# Nanobody edits against a DUF4177 domain-containing protein

The target is a DUF4177 domain-containing protein from Hoylesella, possibly a single domain of it. The site comprises a β-strand near its N-terminus, adjoining loops and part of a helix.

Target sequence: MQQKVITIAKRFQAVDQYYLNLDSITKDINDKGWIIKQIISTSFEHQPFGQEARYPVLAVTLLIEHP

Starting nanobody, 126 residues: DVQLVESGGGLVQAGGSLRLSCAASGFTFGKANMYWGRQAPGKGREWVSGISSSGSKTAYASSVKGRFTISRDNAKNTLYLQMNNLKPEDTALYYCVKQDTDDDDDDDDGIYLFYWGQGTQVTVSS

Predicted complex (target, then binder):
Amino acid sequence: MQQKVITIAKRFQAVDQYYLNLDSITKDINDKGWIIKQIISTSFEHQPFGQEARYPVLAVTLLIEHP
Amino acid sequence: DVQLVESGGGLVQAGGSLRLSCAASGFTFGKANMYWGRQAPGKGREWVSGISSSGSKTAYASSVKGRFTISRDNAKNTLYLQMNNLKPEDTALYYCVKQDTDDDDDDDDGIYLFYWGQGTQVTVSS
Repeated sequence: MQQKVITIAKRFQAVDQYYLNLDSITKDINDKGWIIKQIISTSFEHQPFGQEARYPVLAVTLLIEHP
Repeated sequence: DVQLVESGGGLVQAGGSLRLSCAASGFTFGKANMYWGRQAPGKGREWVSGISSSGSKTAYASSVKGRFTISRDNAKNTLYLQMNNLKPEDTALYYCVKQDTDDDDDDDDGIYLFYWGQGTQVTVSS
């Protein structure tokens, strides 16, 4: 039994609708044998590294587990 | 398998200093952008500092700029955070964070993956 914490972040551009579709991400996690145990946090925040951001970054931090 | 092991946390009085280390394995450290993140009690995780794979570019959250210094030693696969002039609001669990640098190349949709370590506790008493 292993657990990991990951963050999936989307950087938007001026014309984007601000959403993140989790369906494909969830499927990919499950296909690799991991289960999402908890959504630790969600946020809009500046880019963690790199250029100054004019638009928010939507980030989802997950606790995942491999039985 | 990516492993990130933080150390160097502890209890320190306001105005004091600590140096955090993160031992990295399971990937090519010298090709990865690395970060420090933190989570204060009752708050979400936040970005603290970042450093490019070569170490040539660094960035800091405004709340720590001028007090914290990120560095890396690619020969030792180690990431560092020097924290000076610590304040009670710096109290948090501090995490080493690896950006996924691979060829998923998904700049098309702007999605990035980050892997977090288990953290080392820093407690700053007033």

Every structure and binding effect described here is predicted by computation rather than measured. Numbering is sequential along each chain, not by an antibody scheme. Edits are always in the binder, and each mutant is built on and compared with the running best.

## CDR2 and the CDR3 strand

Initially, binder residues 110 to 116 pair with the target's strand through backbone hydrogen bonds, while binder Tyr35 and Trp47 rest on target Phe49.

The first mutant combines T58V, at a CDR2 position without steady contact, and I111Y, where isoleucine packs against target Lys10. Predicted affinity is essentially unchanged. Tyr111 also reaches target Ile8 and hydrogen-bonds to target Asp28, but losses at binder Asp109 and Leu113 may offset this.

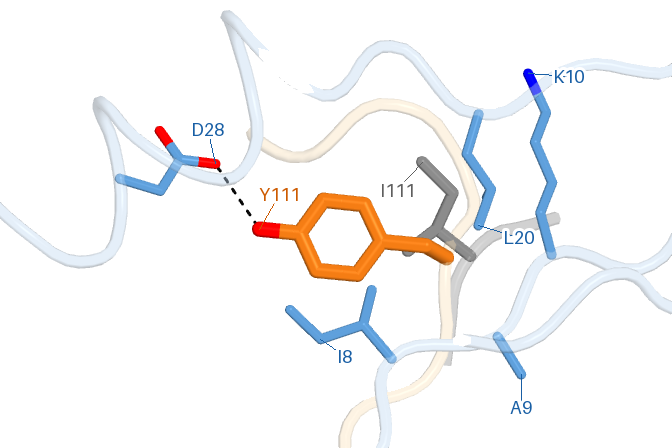
I111Y with target Ile8, Lys10 and Asp28; close-ups show old side chains in gray, new ones in orange and target residues in blue. Throughout, dashed lines are the polar contacts of just the one model drawn; the text goes by what most predictions agree on, which may be fewer bonds.

G110F and F114V replace residues backbone-bonded to target Arg11 and Thr7, respectively; Phe114 also packs on Thr7. The mutant is predicted to bind about as tightly. Although the pose shifts, the backbone bonds survive, and Val114 touches target Thr7 and Phe49. An aromatic ring at 114 appears dispensable.

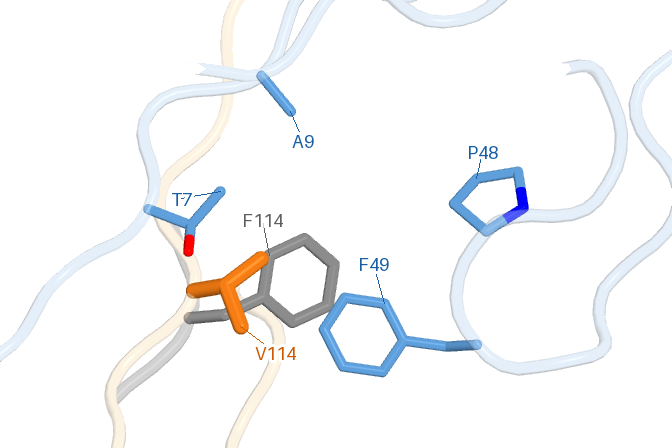
F114V near target Thr7, Ala9 and Phe49.

G50Y and I51M alter CDR2, where Gly50 grazes target Phe49 and Ile51 has no steady contact, while F114N replaces the ring on target Thr7. Predicted affinity falls sharply. No reliable pose emerges; crowding at 50 or polarity at 114 could be responsible.

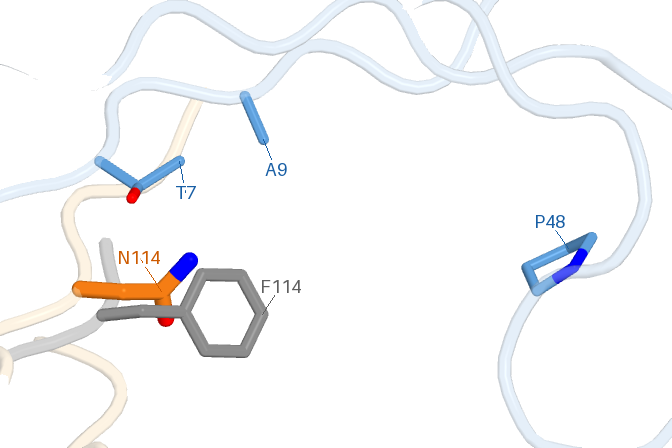
F114N near target Thr7, Ala9 and Pro48.

Next, I51R accompanies Y112I and Y115G. Tyr112 bonds to the backbone of target Ala9 and engages target Arg11, while Tyr115 lies against target Ile6. This is expected to be a weaker binder. Its placement is uncertain, but removing rings and adding a flexible glycine may loosen the strand.

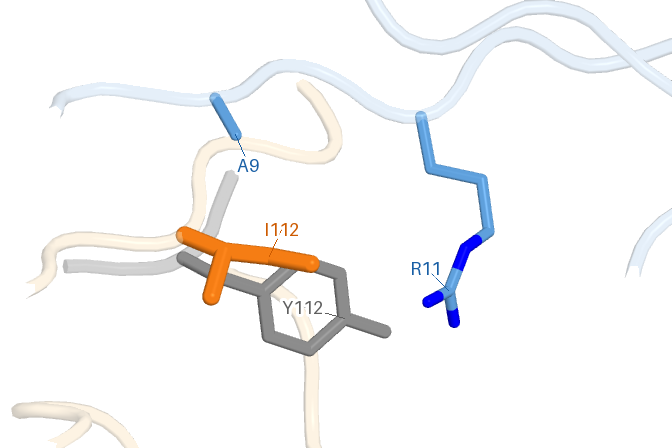
Y112I beside target Ala9 and Arg11.

G50A enlarges the residue grazing target Phe49, and D109T replaces one whose backbone bonds to target Lys10. Predicted affinity holds level. Ala50 packs on Phe49 and Thr109 keeps the backbone bond, which needs no particular side chain.

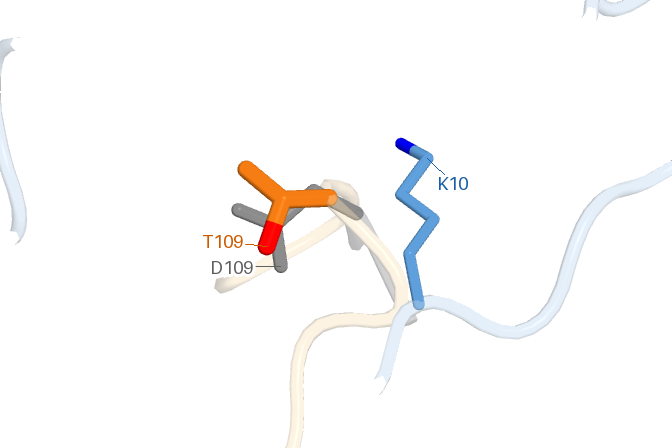
D109T beside target Lys10.

G50D and F114P revisit the positions by target Phe49 and Thr7. The result is a large predicted loss. The complex cannot be modelled with confidence. Proline lacks the amide hydrogen used in strand pairing, and aspartate probably suits an aromatic neighbour poorly.

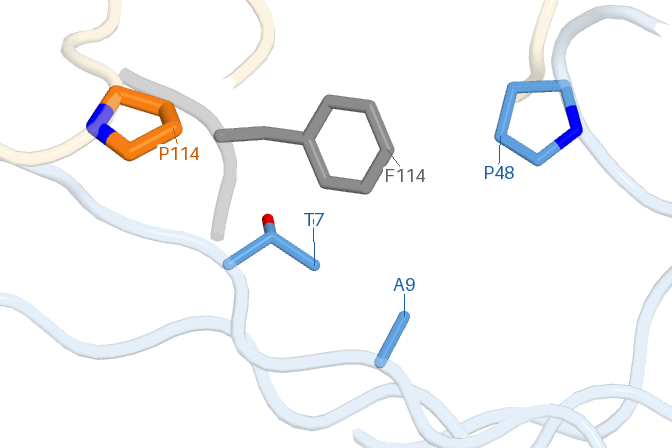
F114P overlaid on the running best's pose, with target Thr7, Ala9 and Pro48.

T58L, at a position without steady contact, comes with F114D, opposite target Thr7. This mutant is predicted to bind far more weakly, with no dependable pose. Like asparagine, aspartate is polar and a poor strand former, which suggests position 114 as the cause.

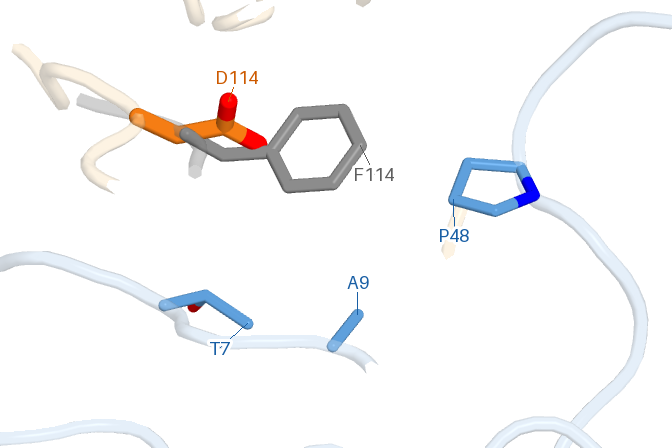
F114D overlaid on the running best's pose, with target Thr7, Ala9 and Pro48.

## CDR1 and the ends of the strand

Y35R and Y115S replace tyrosines resting on target Phe49 and Ile6, respectively. Predicted affinity rises, and this mutant becomes the running best. Arg35 still packs on Phe49, possibly with cation–π attraction. Ser115 only brushes the target, and binder Asp1 loses its salt bridge to target Lys4, so the contacts do not readily explain the gain.

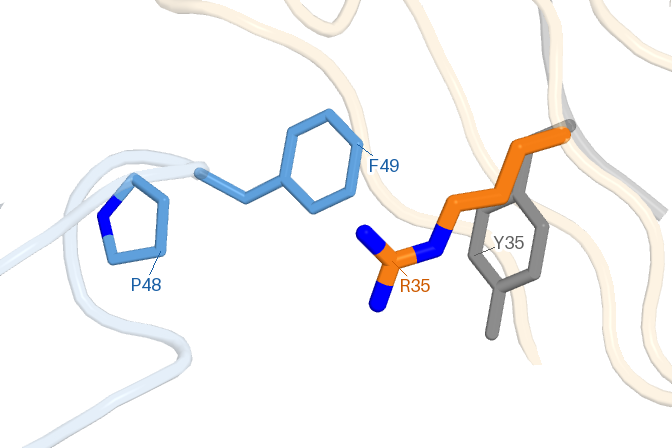
Y35R beside target Pro48 and Phe49.

G110P and F114Y change the backbone partners of target Arg11 and Thr7. There is no appreciable predicted gain or loss. Both pairings persist, apparently tolerating these side chains, though binder Tyr112 loses contact with Arg11.

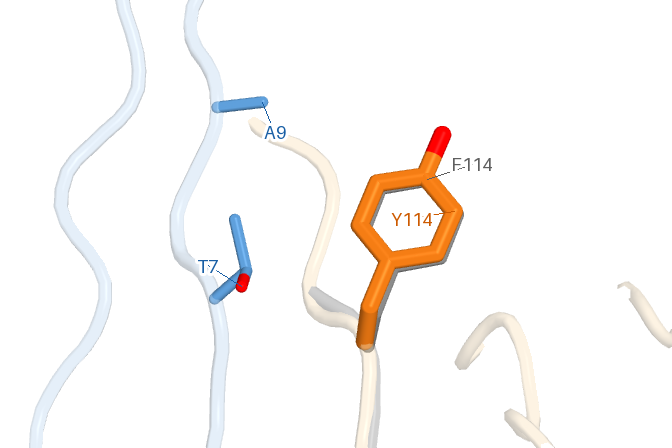
F114Y beside target Thr7 and Ala9.

R35K changes the residue on target Phe49, and G110S the one paired with target Arg11. Predicted affinity falls. Both contacts remain, but binder Tyr112 loses its hydrogen bond to Arg11. Lysine may also cover an aromatic ring less well than arginine's flat guanidinium group does.

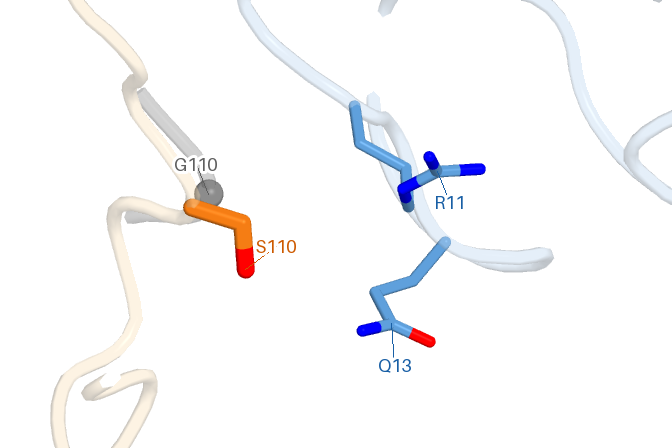
G110S near target Arg11 and Gln13.

## The aspartate stretch of CDR3

D108G, D109N and G110P come together. Asp108 has no steady contact, Asp109 now barely reaches target Lys10, and Gly110 pairs with target Arg11. The mutant is predicted to bind more tightly and is carried forward. Asn109 packs on target Lys10 and Phe12 and bonds to the backbone of target Gln13, while Pro110 lies against Arg11 and Gln13. Binder Asp105 gains a salt bridge to Lys10, although binder Asp102 approaches the like-charged target Asp28. Since an earlier Pro110 mutant was neutral, the combination probably reshapes the loop.

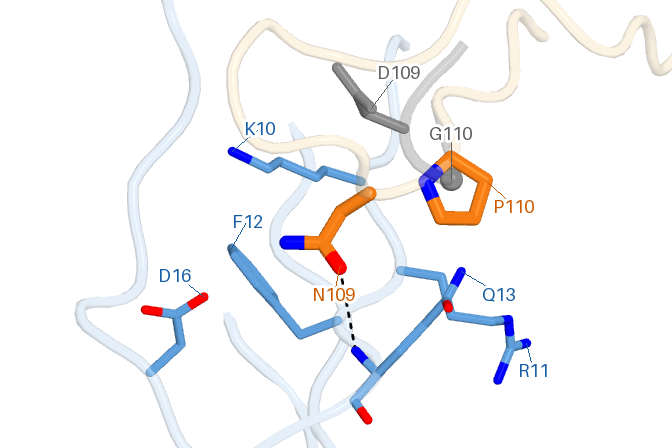
G110P and D109N with target Lys10, Arg11, Phe12 and Gln13.

D106W replaces an aspartate hydrogen-bonded to target Tyr19 and Asn21, while N109I and P110S replace the residues along target Lys10 to Gln13. Predicted affinity drops steeply. Trp106 and Ile109 find no steady partner, and the Asp105 salt bridge disappears. This surface seems to suit small polar groups better than hydrophobic bulk.

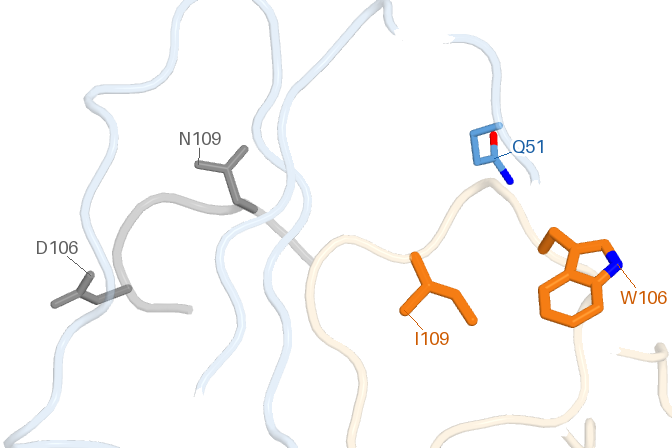
D106W and N109I near target Gln51, with the old binder overlaid on the new pose.

D105P removes the aspartate that bridges to target Lys10 and bonds to the backbone of target Asn21; N109D changes the residue on target Lys10 and Phe12. A much weaker binder is expected. Asp109 keeps asparagine's contacts and adds its own bridge to Lys10, but Pro105 has no steady contact and binder Asp106 loses its hydrogen bonds. A charge at 109 apparently cannot replace this network.

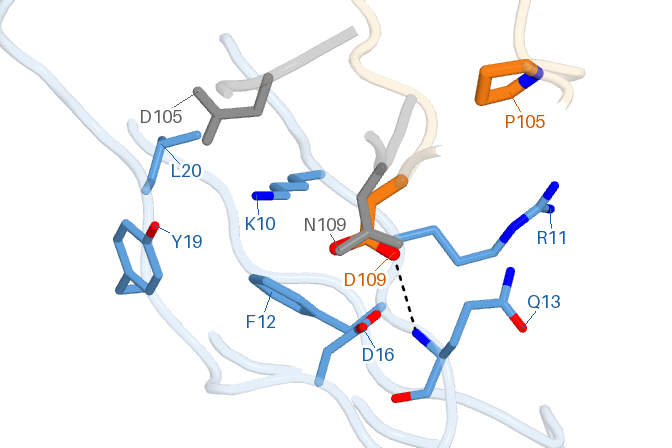
N109D and D105P with target Lys10, Phe12, Gln13 and Tyr19.

## CDR1 and CDR3 across the site

K31N alters a CDR1 residue without steady contact, and L113I one that now packs on target Ile6. Predicted affinity rises, making this the running best. Asn31 stays clear of the target and Ile113 only skims target Thr7, so contacts offer no explanation. β-branched isoleucine may favor the strand conformation.

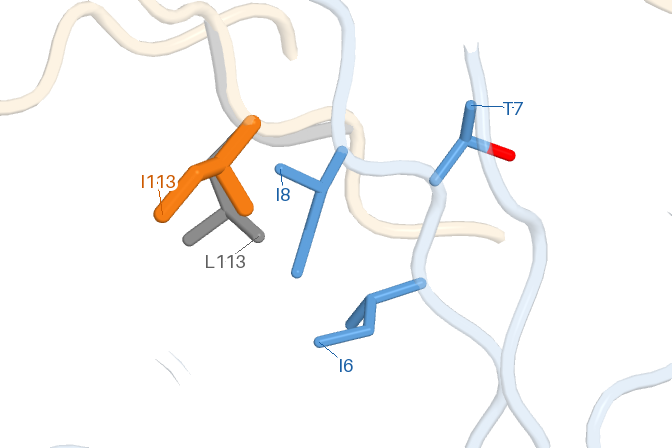
L113I near target Ile6, Thr7 and Ile8.

R35Y, N109D and P110G restore starting residues at positions touching target Phe49 and Lys10 to Gln13. The predicted loss is large. Tyr35 still meets Phe49, but Asp109 hardly touches Lys10 and the Asp105 bridge is gone, suggesting that Asn109 and Pro110 help position the loop.

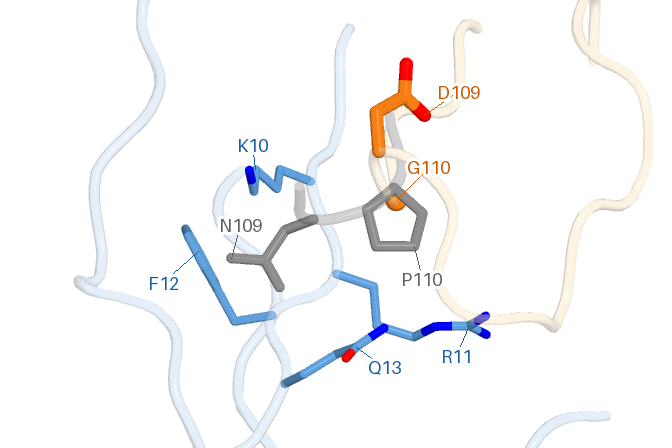
P110G and N109D with target Lys10, Arg11, Phe12 and Gln13.

R35L and N109S again change the residues on target Phe49 and on target Lys10, Phe12 and Gln13. The mutant is predicted to bind more weakly. Leu35 keeps its packing, while Ser109 retains only Lys10, perhaps being too short to reach further.

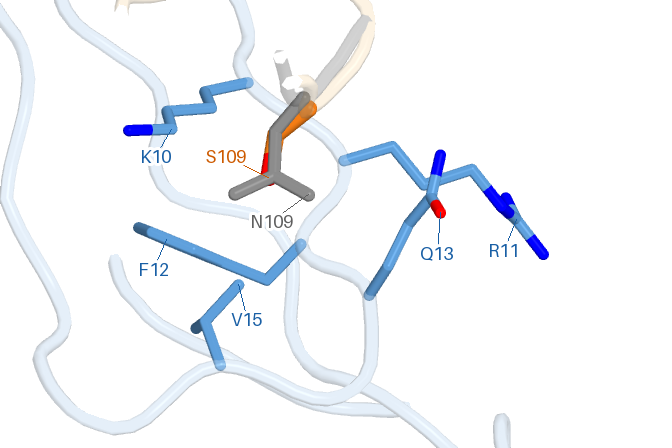
N109S near target Lys10, Phe12 and Gln13.

I111Y and F114Y replace side chains lying on target Lys10 and on target Thr7 and Ala9. Predicted affinity falls, although each edit appeared earlier in a neutral mutant. Tyr111 again reaches target Asp28 and Tyr114 keeps phenylalanine's contacts, but binder Asp105 and Asp106 lose hydrogen bonds to target Asn21 and Tyr19, respectively. The bulkier Tyr111 may disturb the repositioned loop.

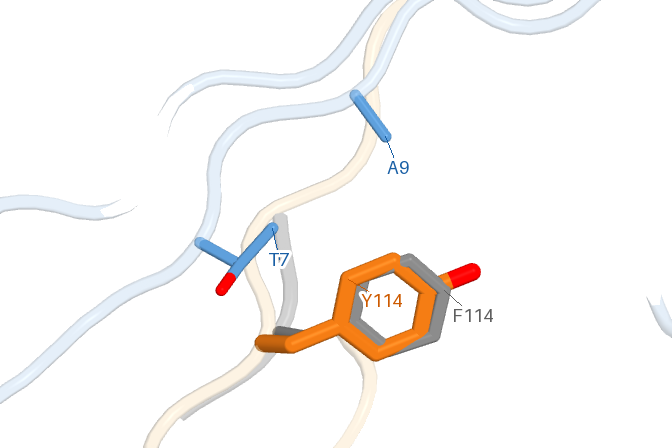
F114Y beside target Thr7 and Ala9.

## The whole interface

The overall best carries K31N, Y35R, D108G, D109N, G110P, L113I and Y115S. It is predicted to bind far more tightly than the start, with a confidently modelled interface.

Final sequence: DVQLVESGGGLVQAGGSLRLSCAASGFTFGNANMRWGRQAPGKGREWVSGISSSGSKTAYASSVKGRFTISRDNAKNTLYLQMNNLKPEDTALYYCVKQDTDDDDDDGNPIYIFSWGQGTQVTVSS

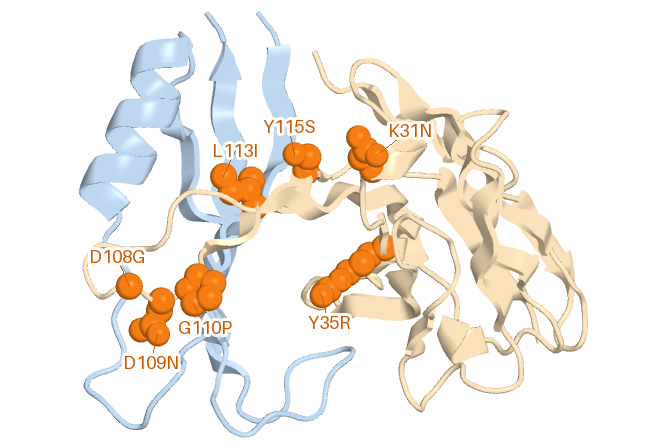
The final complex, with the target pale blue, the binder pale orange and side chains that differ from the start as orange spheres.

The predictions favor a binder that pairs with target Val5, Thr7, Ala9 and Arg11 through the backbones of Trp116, Phe114, Tyr112 and Pro110. Position 114 suits a hydrophobic strand former such as phenylalanine or valine. Target Phe49 is covered by binder Arg35, Trp47 and Ala59, with a small residue at 50.

Around target Lys10, Tyr19 and Asn21, they favor aspartates at binder positions 105 to 107, with Gly108, Asn109 and Pro110 leading into the strand and Asn109 reaching target Phe12 and Gln13.

Because the edits came in groups, individual preferences remain inferences. The predictions argue against asparagine, aspartate or proline at 114, bulk or charge at 50, proline at 105, large hydrophobic residues at 106 and 109, and added contacts that cost the loop its polar network.